A lone phenylalanine, on a loop near the end of the chain, stands out in a site otherwise rich in acids and tyrosines. It belongs to the target, a bacterial DUF7716 domain-containing protein, and the binder is an antibody Fv. All structures and binding effects described here are computed predictions, and none is a measurement.

Target sequence: MRKHQELSLEQIIEQVRVDKLVSDDFCIYGKEDGELRLNSLYWVSAYPDVVEDRDIYPTDVEEQDLQLVYYGEQLIDVLSVALEEKPEASHQDLVEALNYYQQHDSFIKFED

Starting Fv: VH: QVQLVQSGAEVKKPGASVKVSCKAFGYTFTKYPIHWVRQAPGQGLEWVGWIFPRFGITNYAQKFQGRVTMTRDTSISTAYMELSRLRSDDTAVYYCARYSYLLRALDIWGQGTMVTVSS VL: DIQMTQSPSSVSASVGDRVTIACRASESLDNRLNWYQQRPGKAPQLLIYAASLLRSGVPSRFSGSGSGTDFTLTINSLQPEDFATYYCQQSTIHLITFGGGTKLEIK

Backbone model:
């Protein structure tokens, strides 16, 4: 995925789904936490550097005051798992998978 | 603080099965893959497979397909590897390791579980 | 599948020596190669990631270089605690392949 650009989540998902050789050497960044949406825009940039156990965001990310949303490899893993379970998954189904993964840091409650 | 703690050594007879556990501490277990790597005495590292704990999806090295099963219990942050129809050449130390998406490497390793298969 | 070839399989060296270990991949990895150190009786530990970046706490006498298919691990001024086996490993989202290892013996 080409870095240093703004893409909708739908565009990101589509590039991952259709490109068998899609590079995982990117991250997506956003202005605020919260629910991911198909029509929301995300900044595509490099992985953070690590210095003395601390993440250092790329300069273009820091200048825009953005936060890490997904590592590229992590995003591809979540989408791949969802598509293995439901090969006909819609873009909305895939956004729900991304949100579920992000918002559940611990085991979900019984009725889920 | 972040660590993986494995179950104790096992002695098994050929044809039996073994199930090794790997409990995660200090991080969100469901967000990172767990890899299993084994090492026979005096030999190199051999990748067995991985599990994505969130969904229980697995990927096994072809050599182990049909004999290995990787599972997890997310309620206790524990991954499992079961190897069936054991042979003497399955004698090895079995490691679990966490895959870090940031480093794109196996950054945290369990202490290893010795599995001895002997008559 | 990507094949990883390490050389030499073993090396003997003296404290203070400079040691270089090679790793070759059958396909280009760009910089997606990691190095692990395994001391006798211990689990492997991540030493270097992304071909050249030191894990926090790793002494500066360790360095990694290379890209594409040819990579090296260098230990400057070898110390007694560096007695270990070193493994390279290609880093991909679907496959893990280790080199055969290089056993470093201190004279």
């Amino acid at each position: 995925m080409r870095k240093h650009q703004e893409l909708s989540l739908e565009q990101i998902i589509e590039q991952v789904r259709v490109d068998k050789l899609v590079s995982d050497d990117f991250c997506i960044y956003g202005k605020e936490d919260g629910e991911l949406r198909l029509n929301s825009l995300y900044w595509v940039s490099a992985y953070p550097d690590v210095v003395e156990d601390r993440d250092i965001y790329p300069t273009d990310v820091e200048e825009q005051d953005l936060q890490l949303v997904y590592y590229g490899e992590q995003l591809i893993d979540v989408l791949s798992v969802a598509l293995e379970e439901k090969p006909e998954a819609s873009h909305q189904d895939l956004v729900e998978a991304l949100n579920y993964y992000q918002q559940h840091d611990s085991f979900i409650k019984f009725e889920d | 603080q972040v660590q993986l703690v494995q179950s104790g050594a096992e002695v098994k007879k050929p044809g039996a099965s073994v199930k090794v556990s790997c409990k995660a501490f200090g991080y969100t277990f469901t967000k990172y893959p767990i890899h299993w790597v084994r090492q026979a005495p005096g030999q190199g590292l051999e990748w067995v497979g991985w599990i994505f704990p969130r969904f229980g999806i697995t990927n096994y090295a072809q050599k182990f397909q049909g004999r290995v099963t990787m599972t997890r219990d997310t309620s206790i942050s524990t991954a499992y590897m079961e190897l069936s129809r054991l042979r003497s050449d399955d004698t090895a130390v079995y490691y679990c390791a966490r895959y870090s998406y940031l480093l794109r490497a196996l950054d945290i390793w369990g202490q290893g579980t010795m599995v001895t298969v002997s008559s | 599948d990507i094949q990883m070839t390490q050389s030499p399989s073993s090396v003997s060296a003296s404290v203070g020596d400079r040691v270089t270990i090679a790793c070759r991949a059958s396909e280009s990895l760009d910089n997606r190669l990691n190095w692990y150190q395994q001391r006798p009786g211990k689990a492997p530990q991540l030493l270097i990631y992304a071909a050249s970046l030191l894990r926090s706490g790793v002494p500066s006498r360790f360095s990694g270089s290379g890209s594409g298919t040819d990579f090296t691990l260098t230990i400057n001024s070898l110390q007694p605690e560096d007695f270990a086996t070193y493994y390279c490993q290609q880093s991909t989202i679907h496959l893990i392949t280790f080199g055969g290892g290089t056993k470093l013996e201190i004279k």

Numbering runs sequentially along the heavy chain (HC) and light chain (LC), without an antibody numbering scheme.

Round 1 makes the swap HC Arg54Ser in CDR-H2, where the arginine hydrogen-bonds to target Tyr100 and lies against Tyr100 and Tyr101. The variant ranks higher and becomes the current lead. Serine keeps only the contact with target Tyr101, so a small residue may fit this spot more easily than a long, charged one.

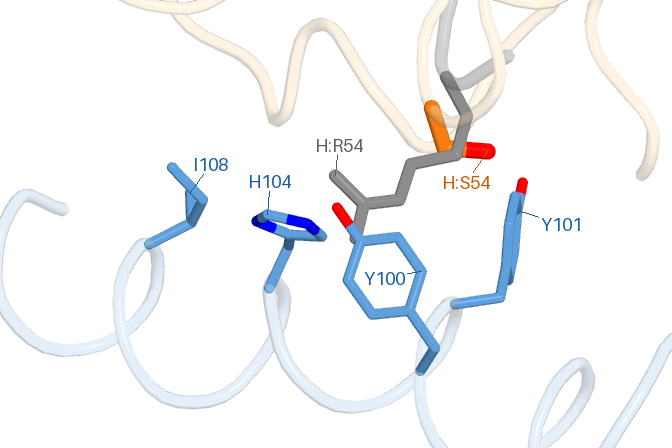
HC Arg54Ser, with the old side chain gray, the new one orange, and target Tyr100, Tyr101, His104 and Ile108 blue. Throughout, dashed lines are the polar contacts of just the one model drawn; the text counts only contacts that most of the models share.

Round 2 pairs HC Thr28Phe with HC Tyr99Glu. The threonine grazes target His104 and Asp105, while the tyrosine hydrogen-bonds to target Glu73. The predicted loss is large. Phenylalanine rests on target Asp105, and the new glutamate sits close to target Glu73. Repulsion between these two glutamates is a likely cause, though neither swap is tested alone.

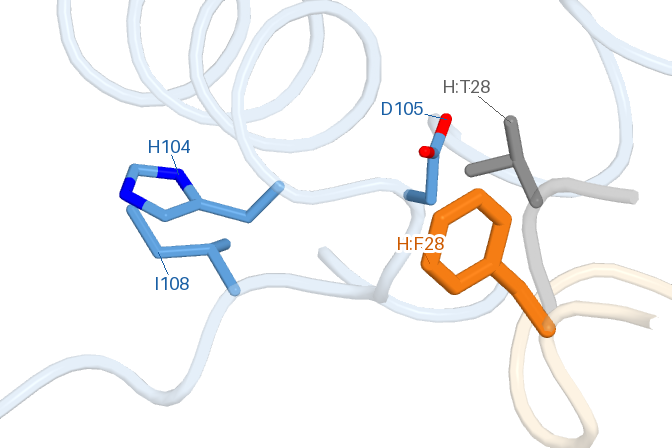
HC Thr28Phe beside target His104, Asp105 and Ile108.

Round 3 combines LC Leu53Lys and LC Ile93Phe. The leucine has no lasting contact, and the isoleucine touches target Asp24. Together the swaps are predicted to improve binding, and both are kept. Lysine forms a salt bridge with target Asp49, whereas phenylalanine finds no stable partner. The new charge pair is a plausible explanation, but the credit cannot be divided.

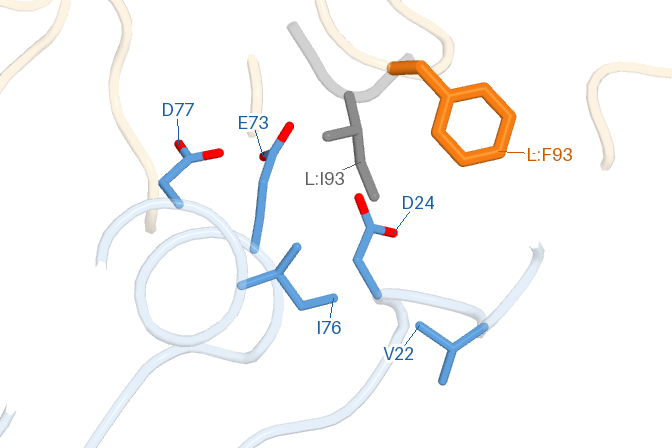
LC Ile93Phe with target Val22, Asp24, Glu73, Ile76 and Asp77.

Round 4 tries HC Phe55Ala with LC His94Asn. The phenylalanine covers target Val81 and Phe107 through Lys109, and the histidine hydrogen-bonds to target Glu73 and Asp77. This pair ranks lower. Alanine reaches only target Phe107 and asparagine hardly meets Asp77, so lost packing, lost hydrogen bonds or both may be responsible.

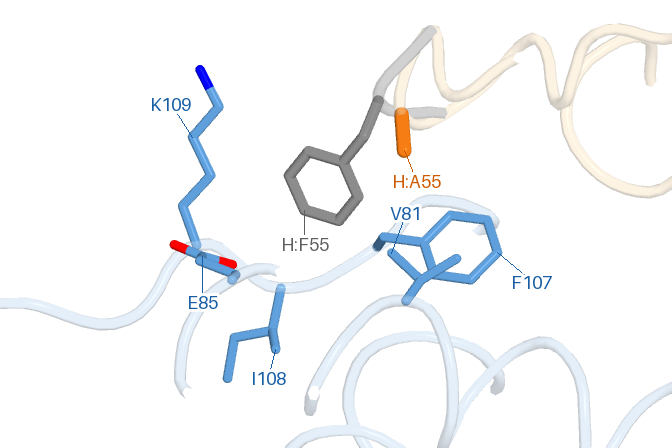
HC Phe55Ala near target Val81, Phe107, Ile108 and Lys109.

In round 5, HC Leu102Phe replaces a CDR-H3 leucine nestled against target Pro48, Val50 and Tyr71. The modelled interface deteriorates sharply. The ring keeps those neighbours and adds target Asp55, so lost contact is not the explanation. The patch may suit a branched side chain better than a broad, flat one.

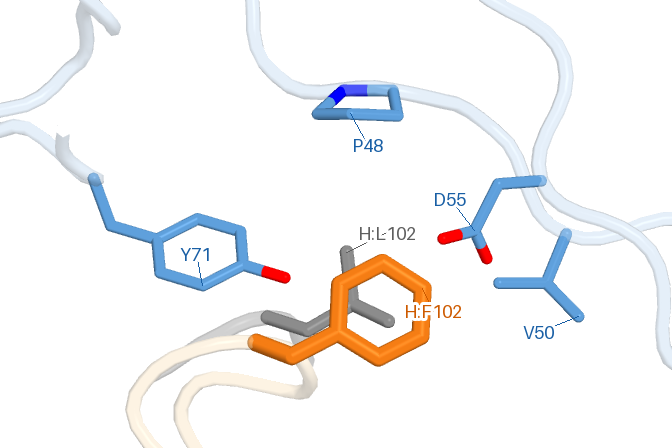
HC Leu102Phe among target Pro48, Val50, Asp55 and Tyr71.

Round 6 tests HC Thr28Asn in CDR-H1, where threonine leans on target Asp105. The ranking is essentially unchanged, and the current lead stays. Asparagine hydrogen-bonds to the backbone of target Asp105, and HC Thr30 also gains a bond to that residue. These bonds may only repay the cost of displacing water.

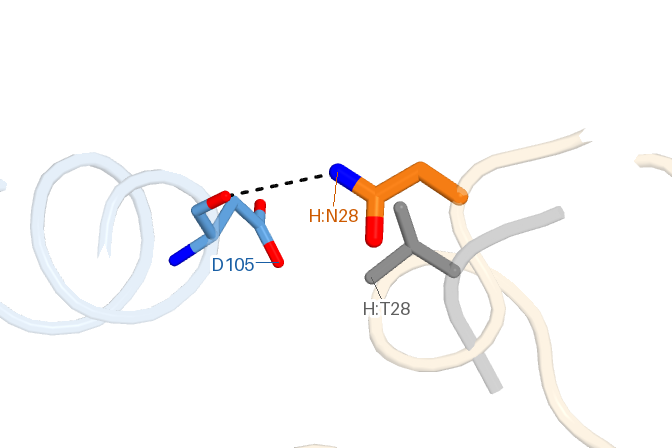
HC Thr28Asn next to target Asp105.

Round 7 introduces HC Phe55Val, removing the ring that spans target Val81, Phe107, Ile108 and Lys109. The result is a predicted gain, and valine joins the current lead. It touches only target Phe107, while HC Thr30 gains a hydrogen bond to target Ser106. A compact hydrophobic group may let the binder settle better against this target loop.

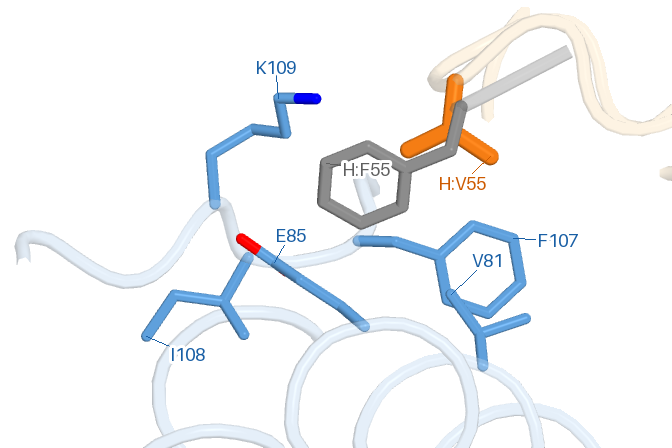
HC Phe55Val near target Val81, Phe107, Ile108 and Lys109.

Round 8 makes HC Tyr101Met in CDR-H3. This tyrosine lies across target Tyr71, Glu73, Gln74 and Asp77 and hydrogen-bonds to the last. The swap is expected to reduce affinity greatly. Methionine retains only target Gln74, and HC Thr28 and Thr30 lose their hold on target Asp105 and Ser106. A flexible chain apparently cannot replace the ring and its hydroxyl.

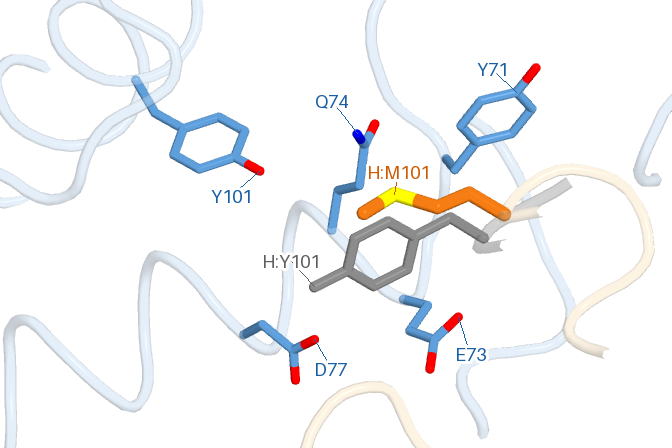
HC Tyr101Met with target Tyr71, Glu73, Gln74 and Asp77.

In round 9, HC Val55Ser changes the valine resting on target Phe107. The variant ranks lower. Serine only brushes target Val81 and Phe107, and is probably too small and polar for these hydrophobic neighbours.

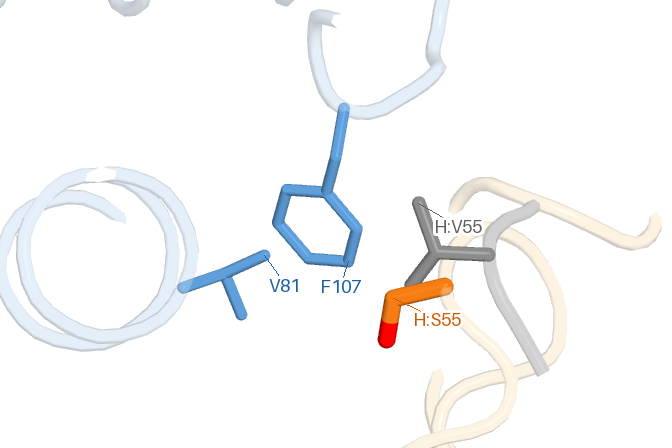
HC Val55Ser beside target Val81 and Phe107.

Round 10 joins HC Tyr101Trp to LC Arg32Ser. The tyrosine hydrogen-bonds to target Asp77 as it packs along the helix, and the arginine forms a salt bridge with target Asp24. A large predicted loss follows. Tryptophan preserves the packing without the hydrogen bond, serine makes no lasting contact, and LC Asp30 now lies near the like-charged target Asp24. Either missing polar interaction could contribute.

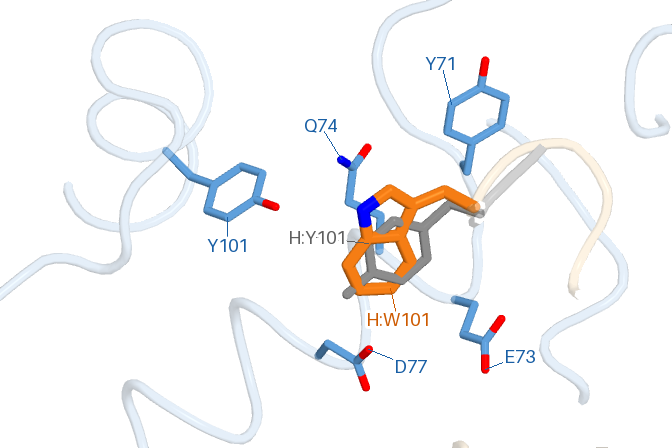
HC Tyr101Trp with target Tyr71, Glu73, Gln74 and Asp77.

Round 11 tries HC Phe52Asp, at a CDR-H2 ring that meets target Asp77, Val81 and Phe107. This is predicted to impair binding severely. Aspartate keeps only the contact with target Phe107. The likely costs are lost hydrophobic packing and a negative charge facing an already acidic surface.

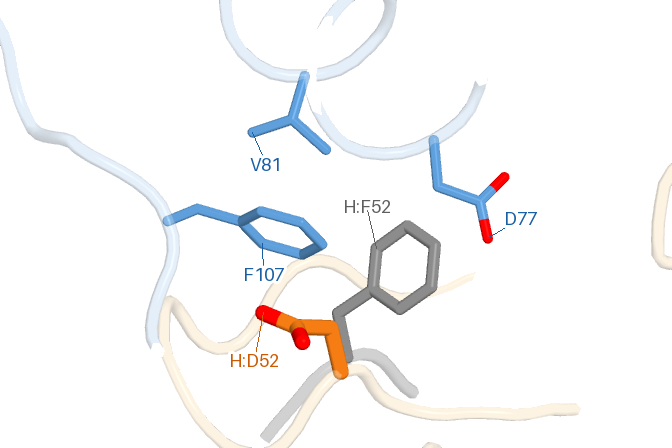
HC Phe52Asp among target Asp77, Val81 and Phe107.

Round 12 tests HC Thr30His, where threonine hydrogen-bonds to target Ser106 and the backbone of Asp105. The modelled interface deteriorates. Histidine keeps the backbone bond and presses against target Asp105, but gives up the bond to Ser106, which may account for the decline.

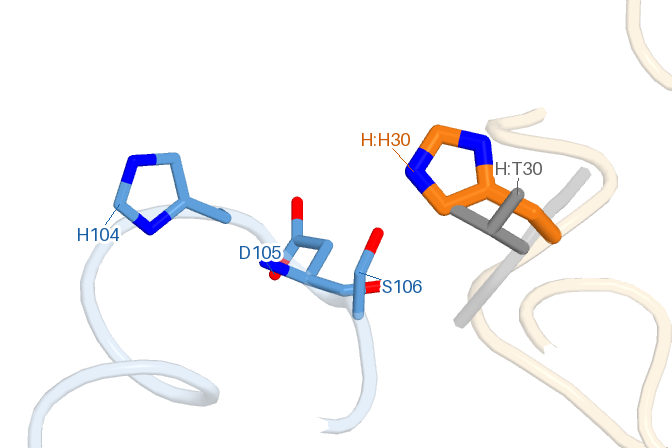
HC Thr30His alongside target His104, Asp105 and Ser106.

Round 13 couples HC Val55Phe with LC Arg32Asn. The valine touches target Phe107, and the arginine pairs with target Asp24. The combination ranks far lower. Phenylalanine adds contact with target Val81, but the salt bridge disappears, as do the hydrogen bonds from HC Thr30 to target Ser106 and from HC Ser54 to the target Phe107 backbone. Round 7 suggests that the ring bears part of the blame.

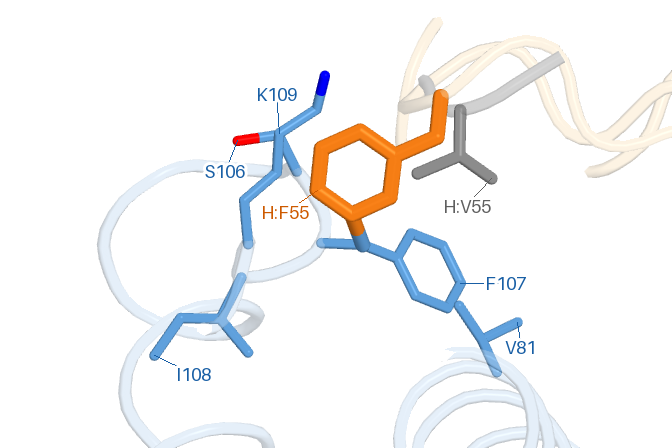
HC Val55Phe near target Val81, Ser106, Phe107, Ile108 and Lys109.

In round 14, LC His94Arg alters a CDR-L3 histidine that contacts target Glu73 and hydrogen-bonds to Asp77. Predicted binding holds level, and the swap is not kept. Arginine forms salt bridges with both acids, perhaps an even trade once the cost of ordering and desolvating it is paid.

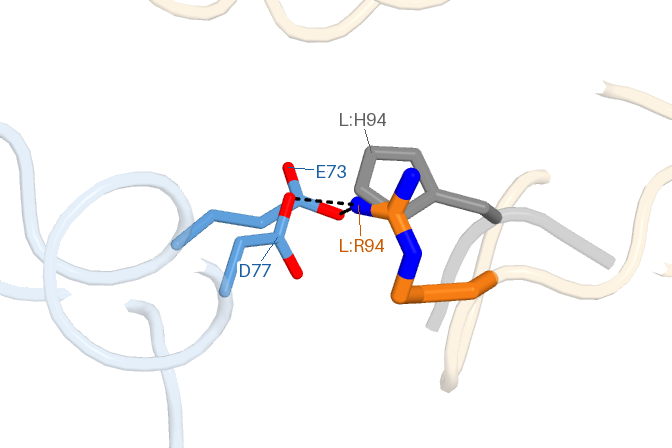
LC His94Arg facing target Glu73 and Asp77.

Round 15 makes HC Lys31Asn. The lysine lies against target Asp105, and its backbone hydrogen-bonds to target Tyr101. Affinity is expected to fall steeply. Asparagine keeps both interactions, so the local contacts do not explain the result. Losing a positive charge near target Asp105 may matter, as may the loss of the bond from HC Thr30 to target Ser106.

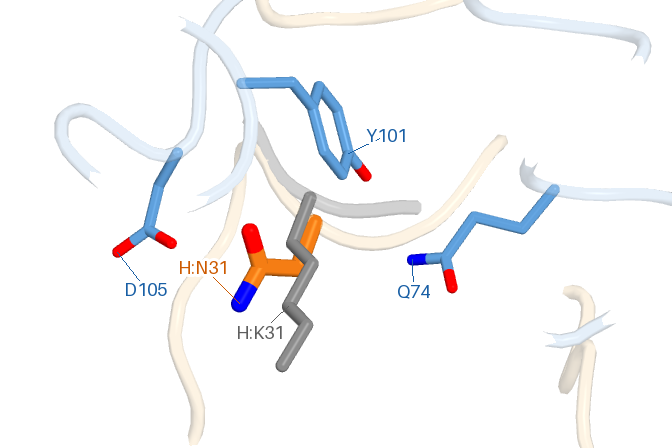
HC Lys31Asn with target Gln74, Tyr101 and Asp105.

Round 16 brings together HC Tyr99Arg and LC Arg32His. The tyrosine hydrogen-bonds to target Glu73, and the arginine pairs with target Asp24. The variant ranks about even with the current lead, which is retained. HC Arg99 makes a salt bridge with target Glu73, while LC His32 only skims target Asp24 and Asp25. One charge pair may be compensating for the other.

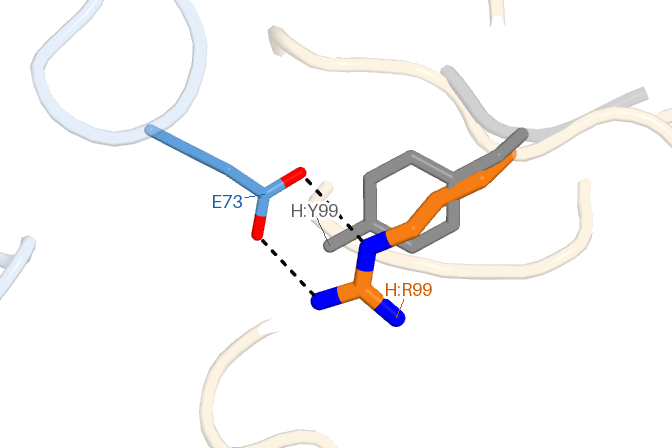
HC Tyr99Arg facing target Glu73.

Round 17 combines HC Tyr99His and HC Tyr101Gln, replacing rings that pack along the target helix and hydrogen-bond to its Glu73 and Asp77, respectively. The predicted loss is large. Histidine maintains the bond to target Glu73, and glutamine bonds to Gln74 and Asp77 but no longer packs against Tyr71 or Asp77. Together with round 8, this suggests that hydrogen bonds alone cannot replace HC Tyr101, although the histidine may also contribute.

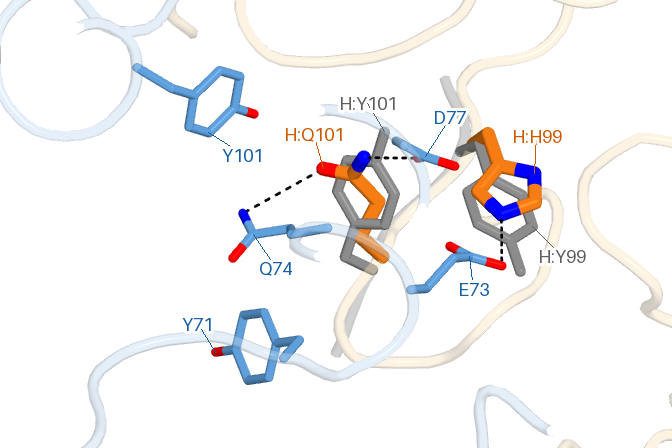
HC Tyr101Gln and HC Tyr99His with target Tyr71, Glu73, Gln74 and Asp77.

Round 18 tries HC Val55Trp at the valine touching target Phe107. The modelled interface deteriorates badly. Tryptophan spreads over target Val81, Glu85 and Phe107 through Lys109 and bonds to the Ile108 backbone, yet HC Thr30 loses its bond to target Ser106. Bulk here probably disturbs the neighbouring fit more than the added contact helps.

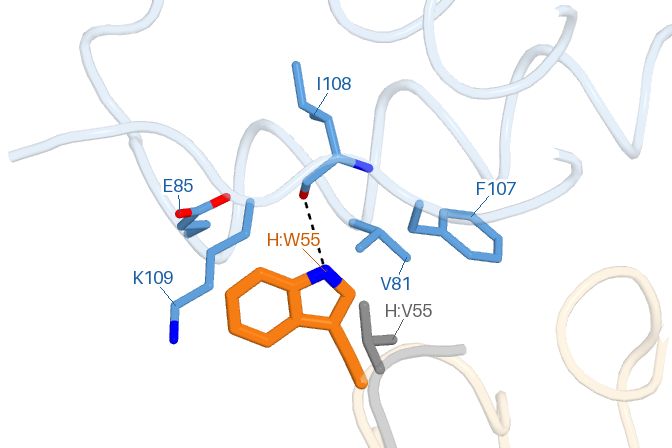
HC Val55Trp near target Val81, Glu85, Phe107, Ile108 and Lys109.

The best design overall is the one from round 7, carrying HC Arg54Ser, HC Phe55Val, LC Leu53Lys and LC Ile93Phe. It ranks far higher than the start, and its interface is predicted with confidence.

Final Fv: VH: QVQLVQSGAEVKKPGASVKVSCKAFGYTFTKYPIHWVRQAPGQGLEWVGWIFPSVGITNYAQKFQGRVTMTRDTSISTAYMELSRLRSDDTAVYYCARYSYLLRALDIWGQGTMVTVSS VL: DIQMTQSPSSVSASVGDRVTIACRASESLDNRLNWYQQRPGKAPQLLIYAASKLRSGVPSRFSGSGSGTDFTLTINSLQPEDFATYYCQQSTFHLITFGGGTKLEIK

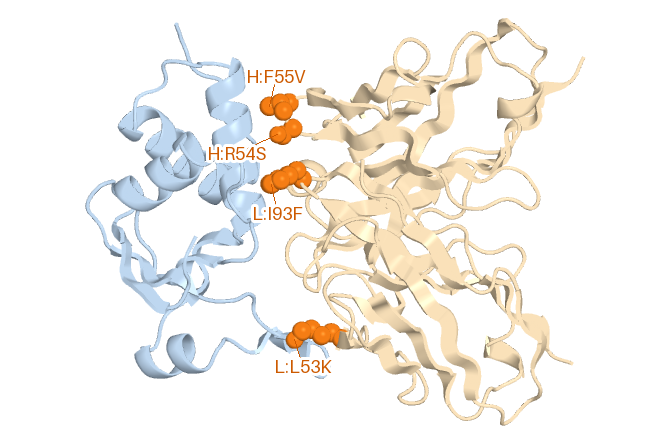
The whole final complex, with the target pale blue, the binder pale orange and the side chains that differ from the start as orange spheres.

Against this target, the predictions favor a core of well-matched shapes. HC Tyr101 supplies both a ring and a hydrogen bond at target Tyr71 and Asp77, HC Phe52 covers target Val81 and Phe107, and the aliphatic HC Leu102 fits against target Pro48 and Val50. Along the target loop from Asp105 to Phe107, they favor a small HC Ser54, a compact hydrophobic HC Val55, a hydrogen-bonding HC Thr30 and a positive HC Lys31.

The target's acids appear best met by cations or hydrogen-bond donors: HC Tyr99 and LC His94 at target Glu73 and Asp77, LC Arg32 at target Asp24, and LC Lys53 at target Asp49. Most of that evidence comes from paired swaps. The predictions argue against adding acids, removing the HC Tyr101 ring, placing a bulky aromatic at HC 55 or HC 102, or shrinking HC 55 to serine. Extra contact alone is a poor guide to predicted affinity here.